Scientist: The target is a DUF2750 domain-containing protein from Pseudomonadota, and the design is a 67-residue minibinder.

Target: MTSQSALSDNEEQNYELFLQQVQASGQVWGLHGKEGWALCESIEFEDTEVFPFWSQEDFAAAMCTEEWSIYEPKAISLEDFLTEWLPGIHEDDALVGPNWDTELTGLEIEPADLAKALAPDA

Starting design: RFNRGVYTREVAIEISEELLRVLGGLSDREAALRRFRERAESFSEEELRRFGERTLNFLEDVERIAQ

Backbone model:
């Protein structure tokens, strides 16, 4: 199993990498600081928040510069992600940003769709 | 099927357990449920109701997508 040292500029490939690595490792990385977890506004939908997460610690750590230097990577188990995070994001009518690059480029995925994509069997 | 409108700690745990079962194959679900049970000890009735409702809504949407 080879970890990747950097995300690509291909959003679909970064999303597929997120799925593959989270399923293999059983954990997800968010950015956490004193004021809470990092989030952004959607570029597609008005009044919609997007919560970014990464499949490797170093992917998340690369984001912790400039305005985001107040954050640090923090691991979330896949089970907690599925039972607590995604339901909460779903309640807020918010989206998930999997493996966004350092320019905050990436897909915006609905929480229920992401949960199904992460499940090995239905 | 879960009863909407009454959410005890036990019901909230059962909803979370069912969500993990529907999503399949996860090896650490007992540990995740134990962590949730510990957090839920401090939940008020309002927090339990909110958690139960949102988790059940999410479970229903997850099940709908697979079909």
């Amino acid at each position: 199993m080879t970890s990747q040292s950097a995300l690509s500029d291909n959003e679909e490939q970064n999303y597929e990498l997120f799925l593959q690595q989270v399923q293999a490792s059983g954990q997800v990385w968010g950015l956490h600081g004193k004021e809470g977890w990092a989030l952004c506004e959607s570029i597609e939908f008005e009044d919609t928040e997007v919560f970014p997460f990464w499949s490797q610690e170093d992917f998340a750590a690369a984001m912790c510069t400039e305005e985001w230097s107040i954050y640090e990577p923090k691991a979330i188990s896949l089970e907690d992600f599925l039972t607590e995070w995604l339901p909460g994001i779903h309640e807020d009518d918010a989206l998930v940003g999997p493996n966004w690059d350092t320019e905050l480029t990436g897909l915006e995925i609905e929480p229920a769709d992401l949960a199904k994509a992460l499940a090995p069997d239905a | 099927r879960f009863n909407r409108g009454v959410y005890t700690r036990e019901v909230a745990i059962e909803i979370s357990e069912e969500l993990l079962r529907v999503l399949g194959g996860l090896s650490d679900r007992e540990a995740a449920l134990r962590r949730f049970r510990e957090r839920a000890e401090s939940f008020s009735e309002e927090e339990l109701r909110r958690f139960g409702e949102r988790t059940l809504n999410f479970l229903e949407d997850v099940e709908r997508i697979a079909q």

How does it sit?

Colleague: All structures and outcomes here are computed; none comes from measurement. The binder's first two helices lie against the target's Glu79, Leu82 and Thr83, and its third runs past target residues from Leu86 to Lys116. Binder arginines pair with the target's Asp80, Glu84 and Glu91.

Scientist: The first step is L19F+A32L+D61N. Binder Leu19 rests on target Thr83, Ala32 meets Glu79, and Asp61 hydrogen-bonds to His90. What happens?

Colleague: Predicted binding is greatly reduced, and no reliable pose emerges. The bulkier side chains may crowd the interface, but the replacements cannot be judged separately.

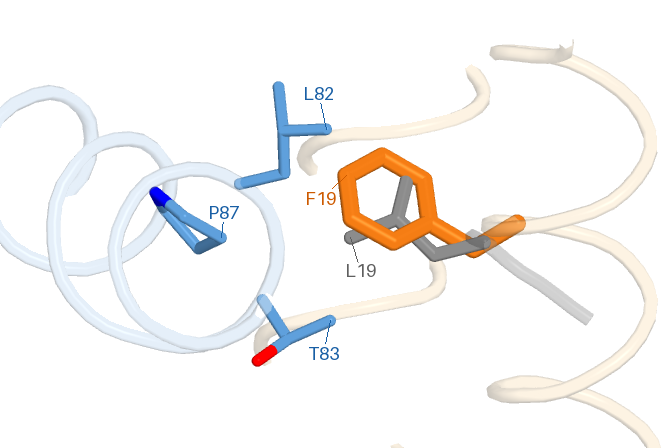
L19F beside target Leu82, Thr83 and Pro87, with the old side chain gray, the new one orange and target residues blue. These views use one predicted model apiece and draw its polar contacts as dashes; the description keeps to bonds found in a majority of the models.

Scientist: And N57K+F58Q+D61M? Binder Asn57 grazes target His90, Asp61 bonds to it, and Phe58 nestles among Leu86, Pro87, His90, Pro111, Ala112 and Ala115.

Colleague: It is far inferior by the score, with no dependable placement. Polar glutamine probably suits that largely nonpolar pocket poorly, though the His90 bonding partner goes too.

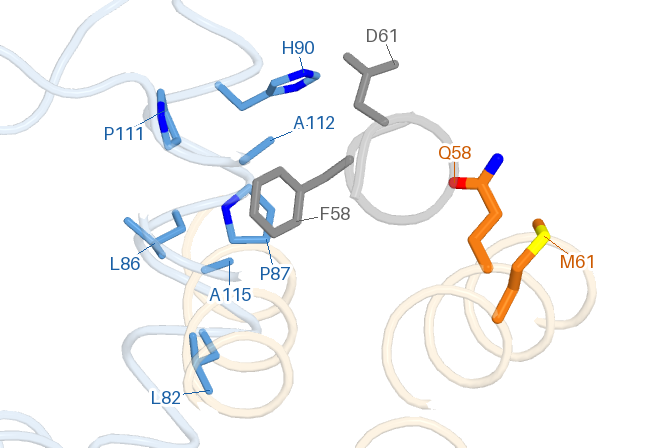
F58Q+D61M laid onto the earlier pose, near target Leu86, Pro87, His90 and Pro111.

Scientist: What about L26Q+A32G+R54L? Binder Leu26 contacts target Glu79 and Leu82, Ala32 touches Glu79, and Arg54 lies along Pro87 and Gly88, pairing with Glu91.

Colleague: Predicted affinity decreases, and the pose is uncertain. Leucine cannot form the salt bridge and glycine tends to loosen helices; either could contribute.

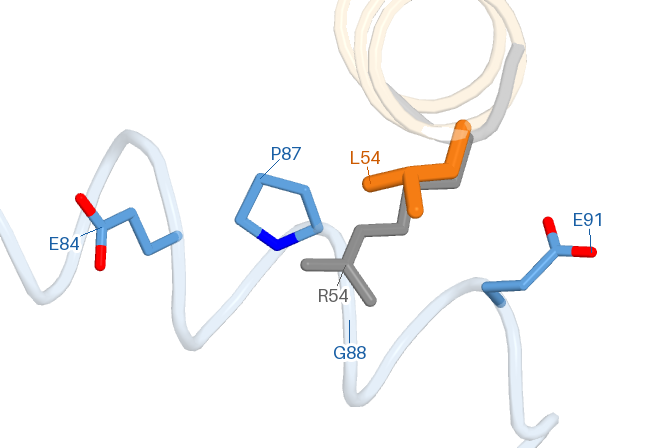
R54L with target Pro87, Gly88 and Glu91.

Scientist: Next is L19V+S27D+R35H. Binder Leu19 meets target Thr83, Ser27 brushes Glu79, and Arg35 engages Ser77 and Asp80.

Colleague: Predicted binding is essentially unchanged, so the start remains the working design. Val19 touches Leu82 and Thr83, while Asp27 and His35 make no lasting contact. Arg35's polar links appear dispensable here.

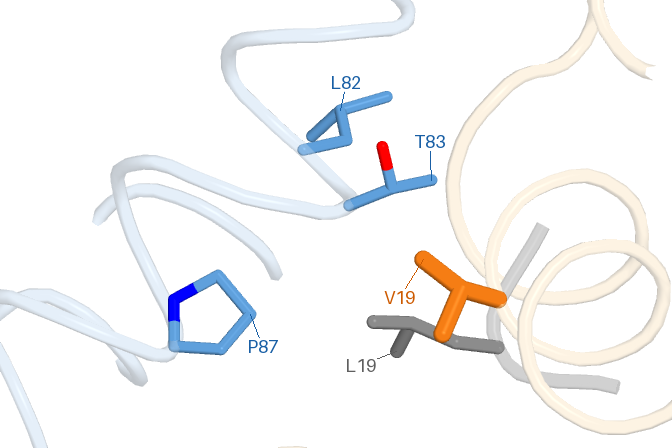
L19V with target Leu82, Thr83 and Pro87.

Scientist: How does S16L+G25M+D61E fare? Binder Ser16 skims target Thr83, loop residue Gly25 just reaches Pro120, and Asp61 has its His90 bond.

Colleague: It is predicted to bind much more tightly and becomes the working design. Leu16 covers Thr83, Met25 reaches Glu79 and Leu82, and Glu61 lies against His90 and Ala112. Binder Arg35 gains a salt bridge to Glu79, while Leu19 and Leu20 leave Thr83. Longer side chains plausibly bury more surface, but none can take sole credit.

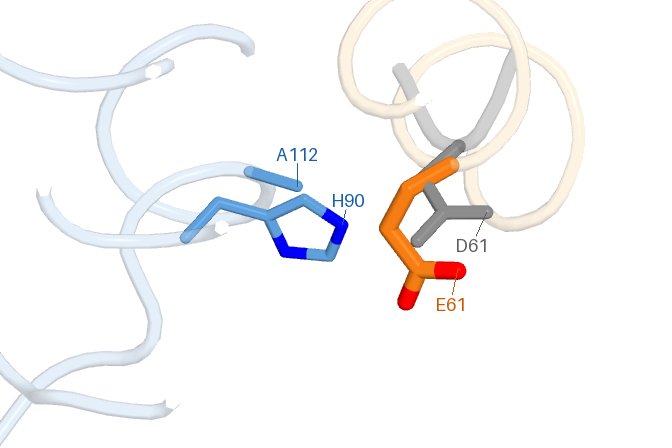
D61E with target His90 and Ala112.

Scientist: On that background, A32I+A66S? Binder Ala32 touches target Glu79, and Ala66 touches Lys116.

Colleague: Predicted binding is improved, and both replacements join the working design. Ile32 still meets Glu79, while Ser66 hydrogen-bonds to Lys116. A hydroxyl can accept a bond from lysine where a methyl cannot, which may explain the gain.

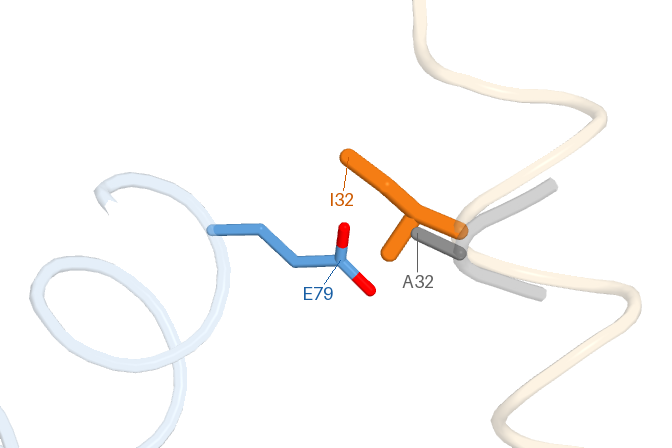
A32I with target Glu79.

Scientist: Take D28R+L48V+T55V. Binder Asp28, Leu48 and Thr55 have no persistent target contacts in the working design.

Colleague: The variant is inferior by the score. Arg28 pairs with target Glu79, Val55 grazes Thr83, and Val48 stays clear. These contacts don't explain the loss, although valine's modest helix preference might.

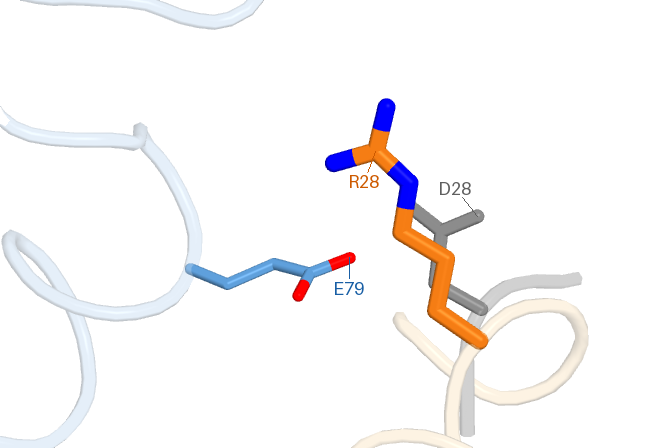
D28R with target Glu79.

Scientist: What of E45D+I65V? Binder Glu45 is off the interface, and Ile65 lies against target Ala112, Asp113 and Lys116.

Colleague: Predicted affinity holds about level, and the working design stays. Asp45 remains uninvolved and Val65 keeps only Ala112, so isoleucine's extra reach seems to matter little.

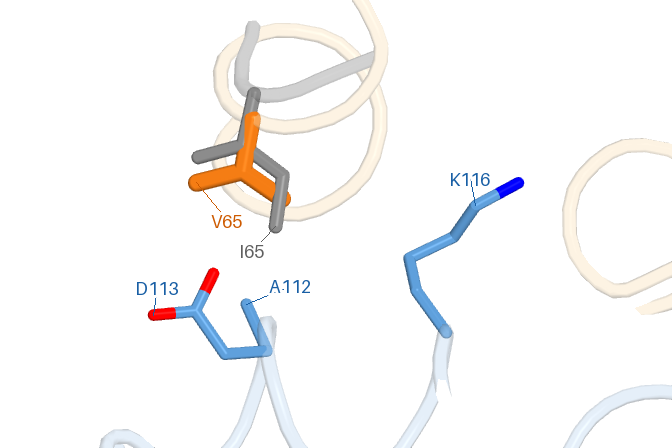
I65V with target Ala112, Asp113 and Lys116.

Scientist: Suppose it is just D28R+T55V, at those two noncontacting binder positions, with Leu48 retained?

Colleague: Predicted affinity again decreases, so the loss does not require L48V. Arg28 bridges to target Glu79, Val55 brushes Thr83, and binder Arg35 gains Asp80. Extra salt bridges evidently guarantee nothing, and which replacement costs more is unresolved.

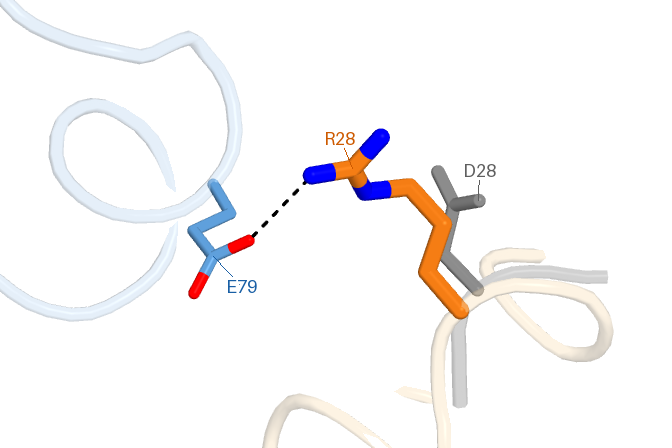
D28R beside target Glu79.

Scientist: Then I32A+N57D? Binder Ile32 rests on target Glu79, and Asn57 is at the edge of His90.

Colleague: Predicted binding is about the same, and the working design keeps Ile32. Ala32 still meets Glu79, and Asp57 only skims His90. This suggests Ser66 supplied the earlier gain, though N57D clouds the comparison.

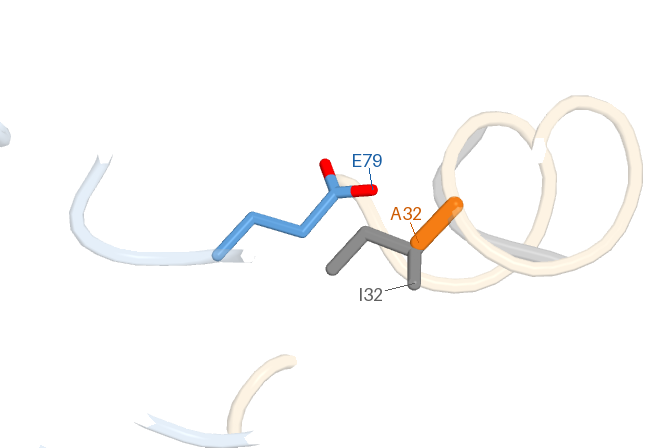
I32A next to target Glu79.

Scientist: Consider L16D+R39K+F58M. Binder Leu16 covers target Thr83, Arg39 pairs with Glu84, and Phe58 fills its pocket.

Colleague: That is predicted to bind far more weakly. Lys39 preserves the salt bridge, but Asp16 scarcely reaches Thr83, and Met58 retains the pocket except for Ala115. Poorer nonpolar packing at either site is a likely cause.

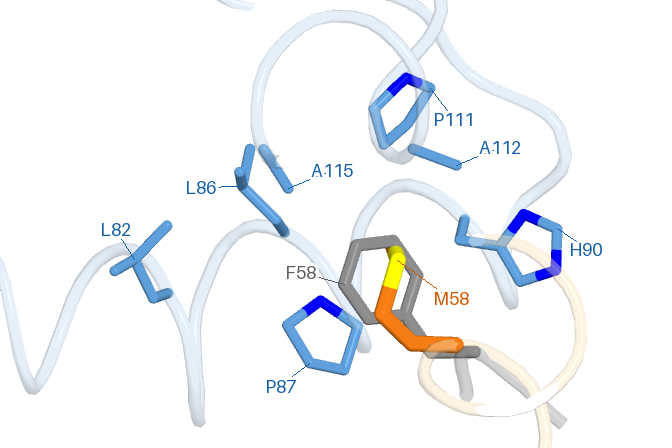
F58M among target Leu86, Pro87, His90, Pro111, Ala112 and Ala115.

Scientist: And L19K+M25K+E61D? Binder Leu19 now grazes target Leu82, Met25 rests on it, and Glu61 meets His90 and Ala112.

Colleague: Predicted affinity decreases sharply. Lys19 bonds to Thr83's backbone and Asp61 to His90, but Lys25 leaves Leu82, and binder Leu16 and Leu23 lose Thr83 and Ala115, respectively. The new hydrogen bonds apparently cannot offset the disturbed packing.

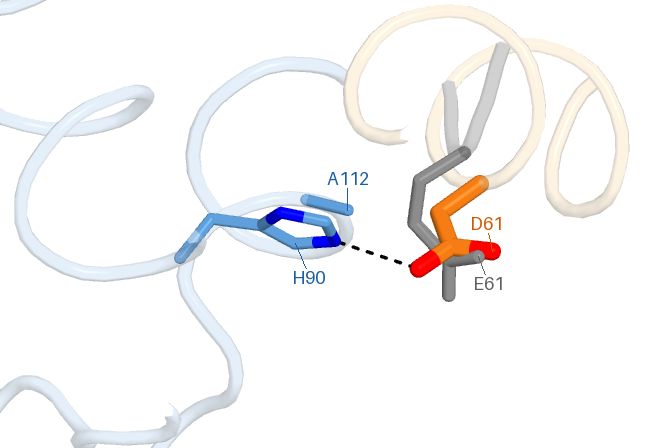
E61D with target His90 and Ala112.

Scientist: How about N57Y+E61R+V62T? Binder Asn57 brushes target His90, Glu61 lies on His90 and Ala112, and Val62 touches Ala112.

Colleague: By the score, it is greatly inferior. Tyr57 contacts His90 and Glu91, Arg61 adds a salt bridge to Glu110, and Thr62 keeps Ala112. Binder Ser66 loses its Lys116 bond, which may contribute, but the contacts don't account for so large a drop.

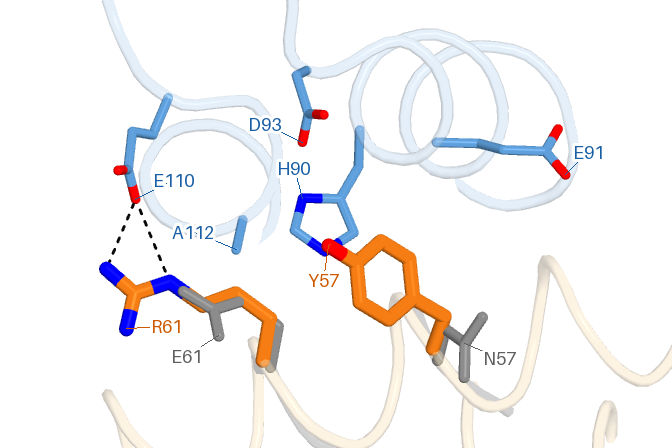
E61R+N57Y with target His90, Glu91, Glu110 and Ala112.

Scientist: What does L23M+F51L do? Binder Leu23 sits against target Ala115 and Ala119, while Phe51 makes no regular contact.

Colleague: Predicted binding is reduced. Met23 trades those alanines for Leu82, and Leu51 stays off the target. Leucine may fit the alanine patch better, or Phe51 may support the binder's fold.

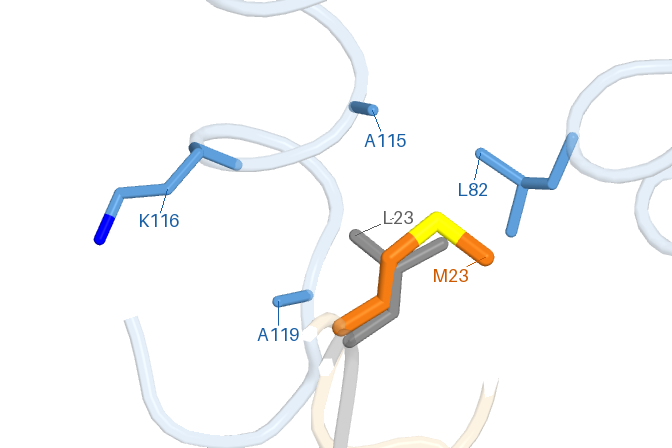
L23M with target Leu82, Ala115 and Ala119.

Scientist: And L23F+F51W+F58N, changing those same binder residues along with the pocket-filling Phe58?

Colleague: Predicted affinity decreases steeply, with no trustworthy pose. Small, polar asparagine probably leaves the pocket underfilled, and the larger rings elsewhere could strain the packing.

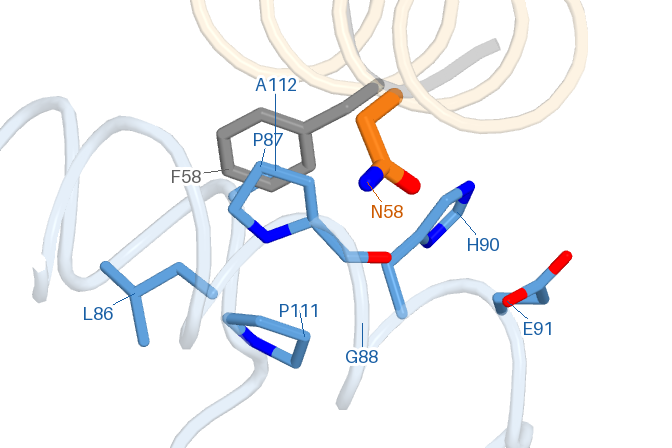
F58N laid onto the earlier pose, near target Leu86, Pro87, His90 and Pro111.

Scientist: Now R39I+R54E. Binder Arg39 pairs with target Glu84, and Arg54 runs along Pro87, Gly88 and Glu91.

Colleague: It is predicted to bind more weakly. Ile39 loses touch with the target, and Glu54 meets only Glu91, a like charge. Removing positive charges opposite this acidic surface is the probable cost.

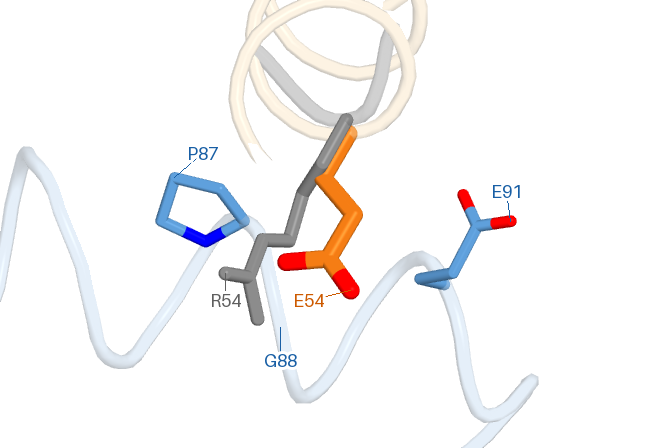
R54E with target Pro87, Gly88 and Glu91.

Scientist: What follows from F58V+I65R? Binder Phe58 occupies the pocket, and Ile65 contacts target Ala112, Asp113 and Lys116.

Colleague: Predicted binding is severely reduced, and the placement is unreliable. Valine is nonpolar but probably too short for the pocket, and arginine near Lys116 may add repulsion.

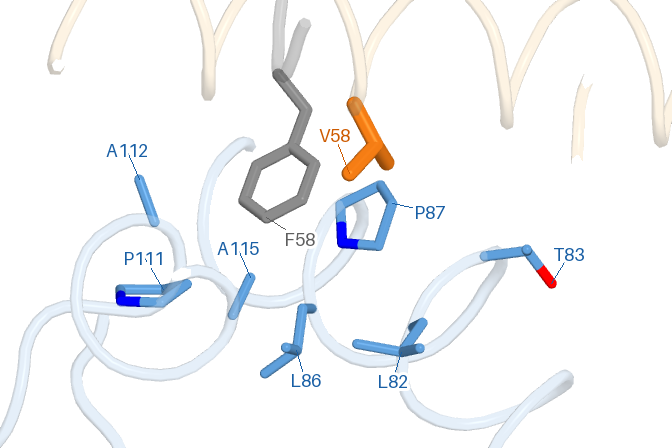
F58V with target Leu86, Pro87, Pro111 and Ala115.

Scientist: Which design is best overall?

Colleague: The one carrying S16L+G25M+A32I+D61E+A66S. It is far superior to the start by the score, with a confidently modelled interface.

Final design: RFNRGVYTREVAIEILEELLRVLGMLSDREAILRRFRERAESFSEEELRRFGERTLNFLEEVERISQ

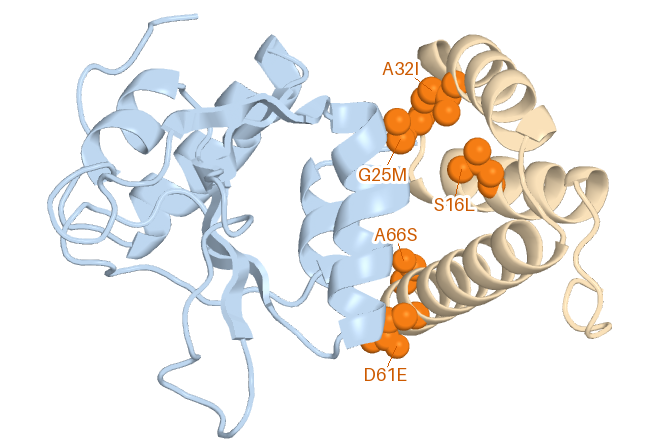
The final complex, target pale blue and binder pale orange, with side chains that differ from the start as orange spheres.

Scientist: So what does this target want from a binder?

Colleague: The predictions favor phenylalanine at binder position 58, in the pocket around target Leu86, Pro87 and Pro111. Every variant replacing it fares far worse, though each carries other changes. They also favor nonpolar cover from binder Leu16 on Thr83, Met25 on Leu82, and Leu23 on Ala115 and Ala119.

Around that packing, they favor a positive residue at binder position 39 facing Glu84, Arg54 along Pro87 to Glu91, Glu61 against His90 and Ala112, and Ser66 bonding to Lys116. Binder positions 32 and 65 seem to tolerate smaller nonpolar residues. The predictions argue against shrinking the pocket residue, putting charges at binder positions 16 and 25, setting an acid opposite Glu91, or counting on extra salt bridges to improve the fit.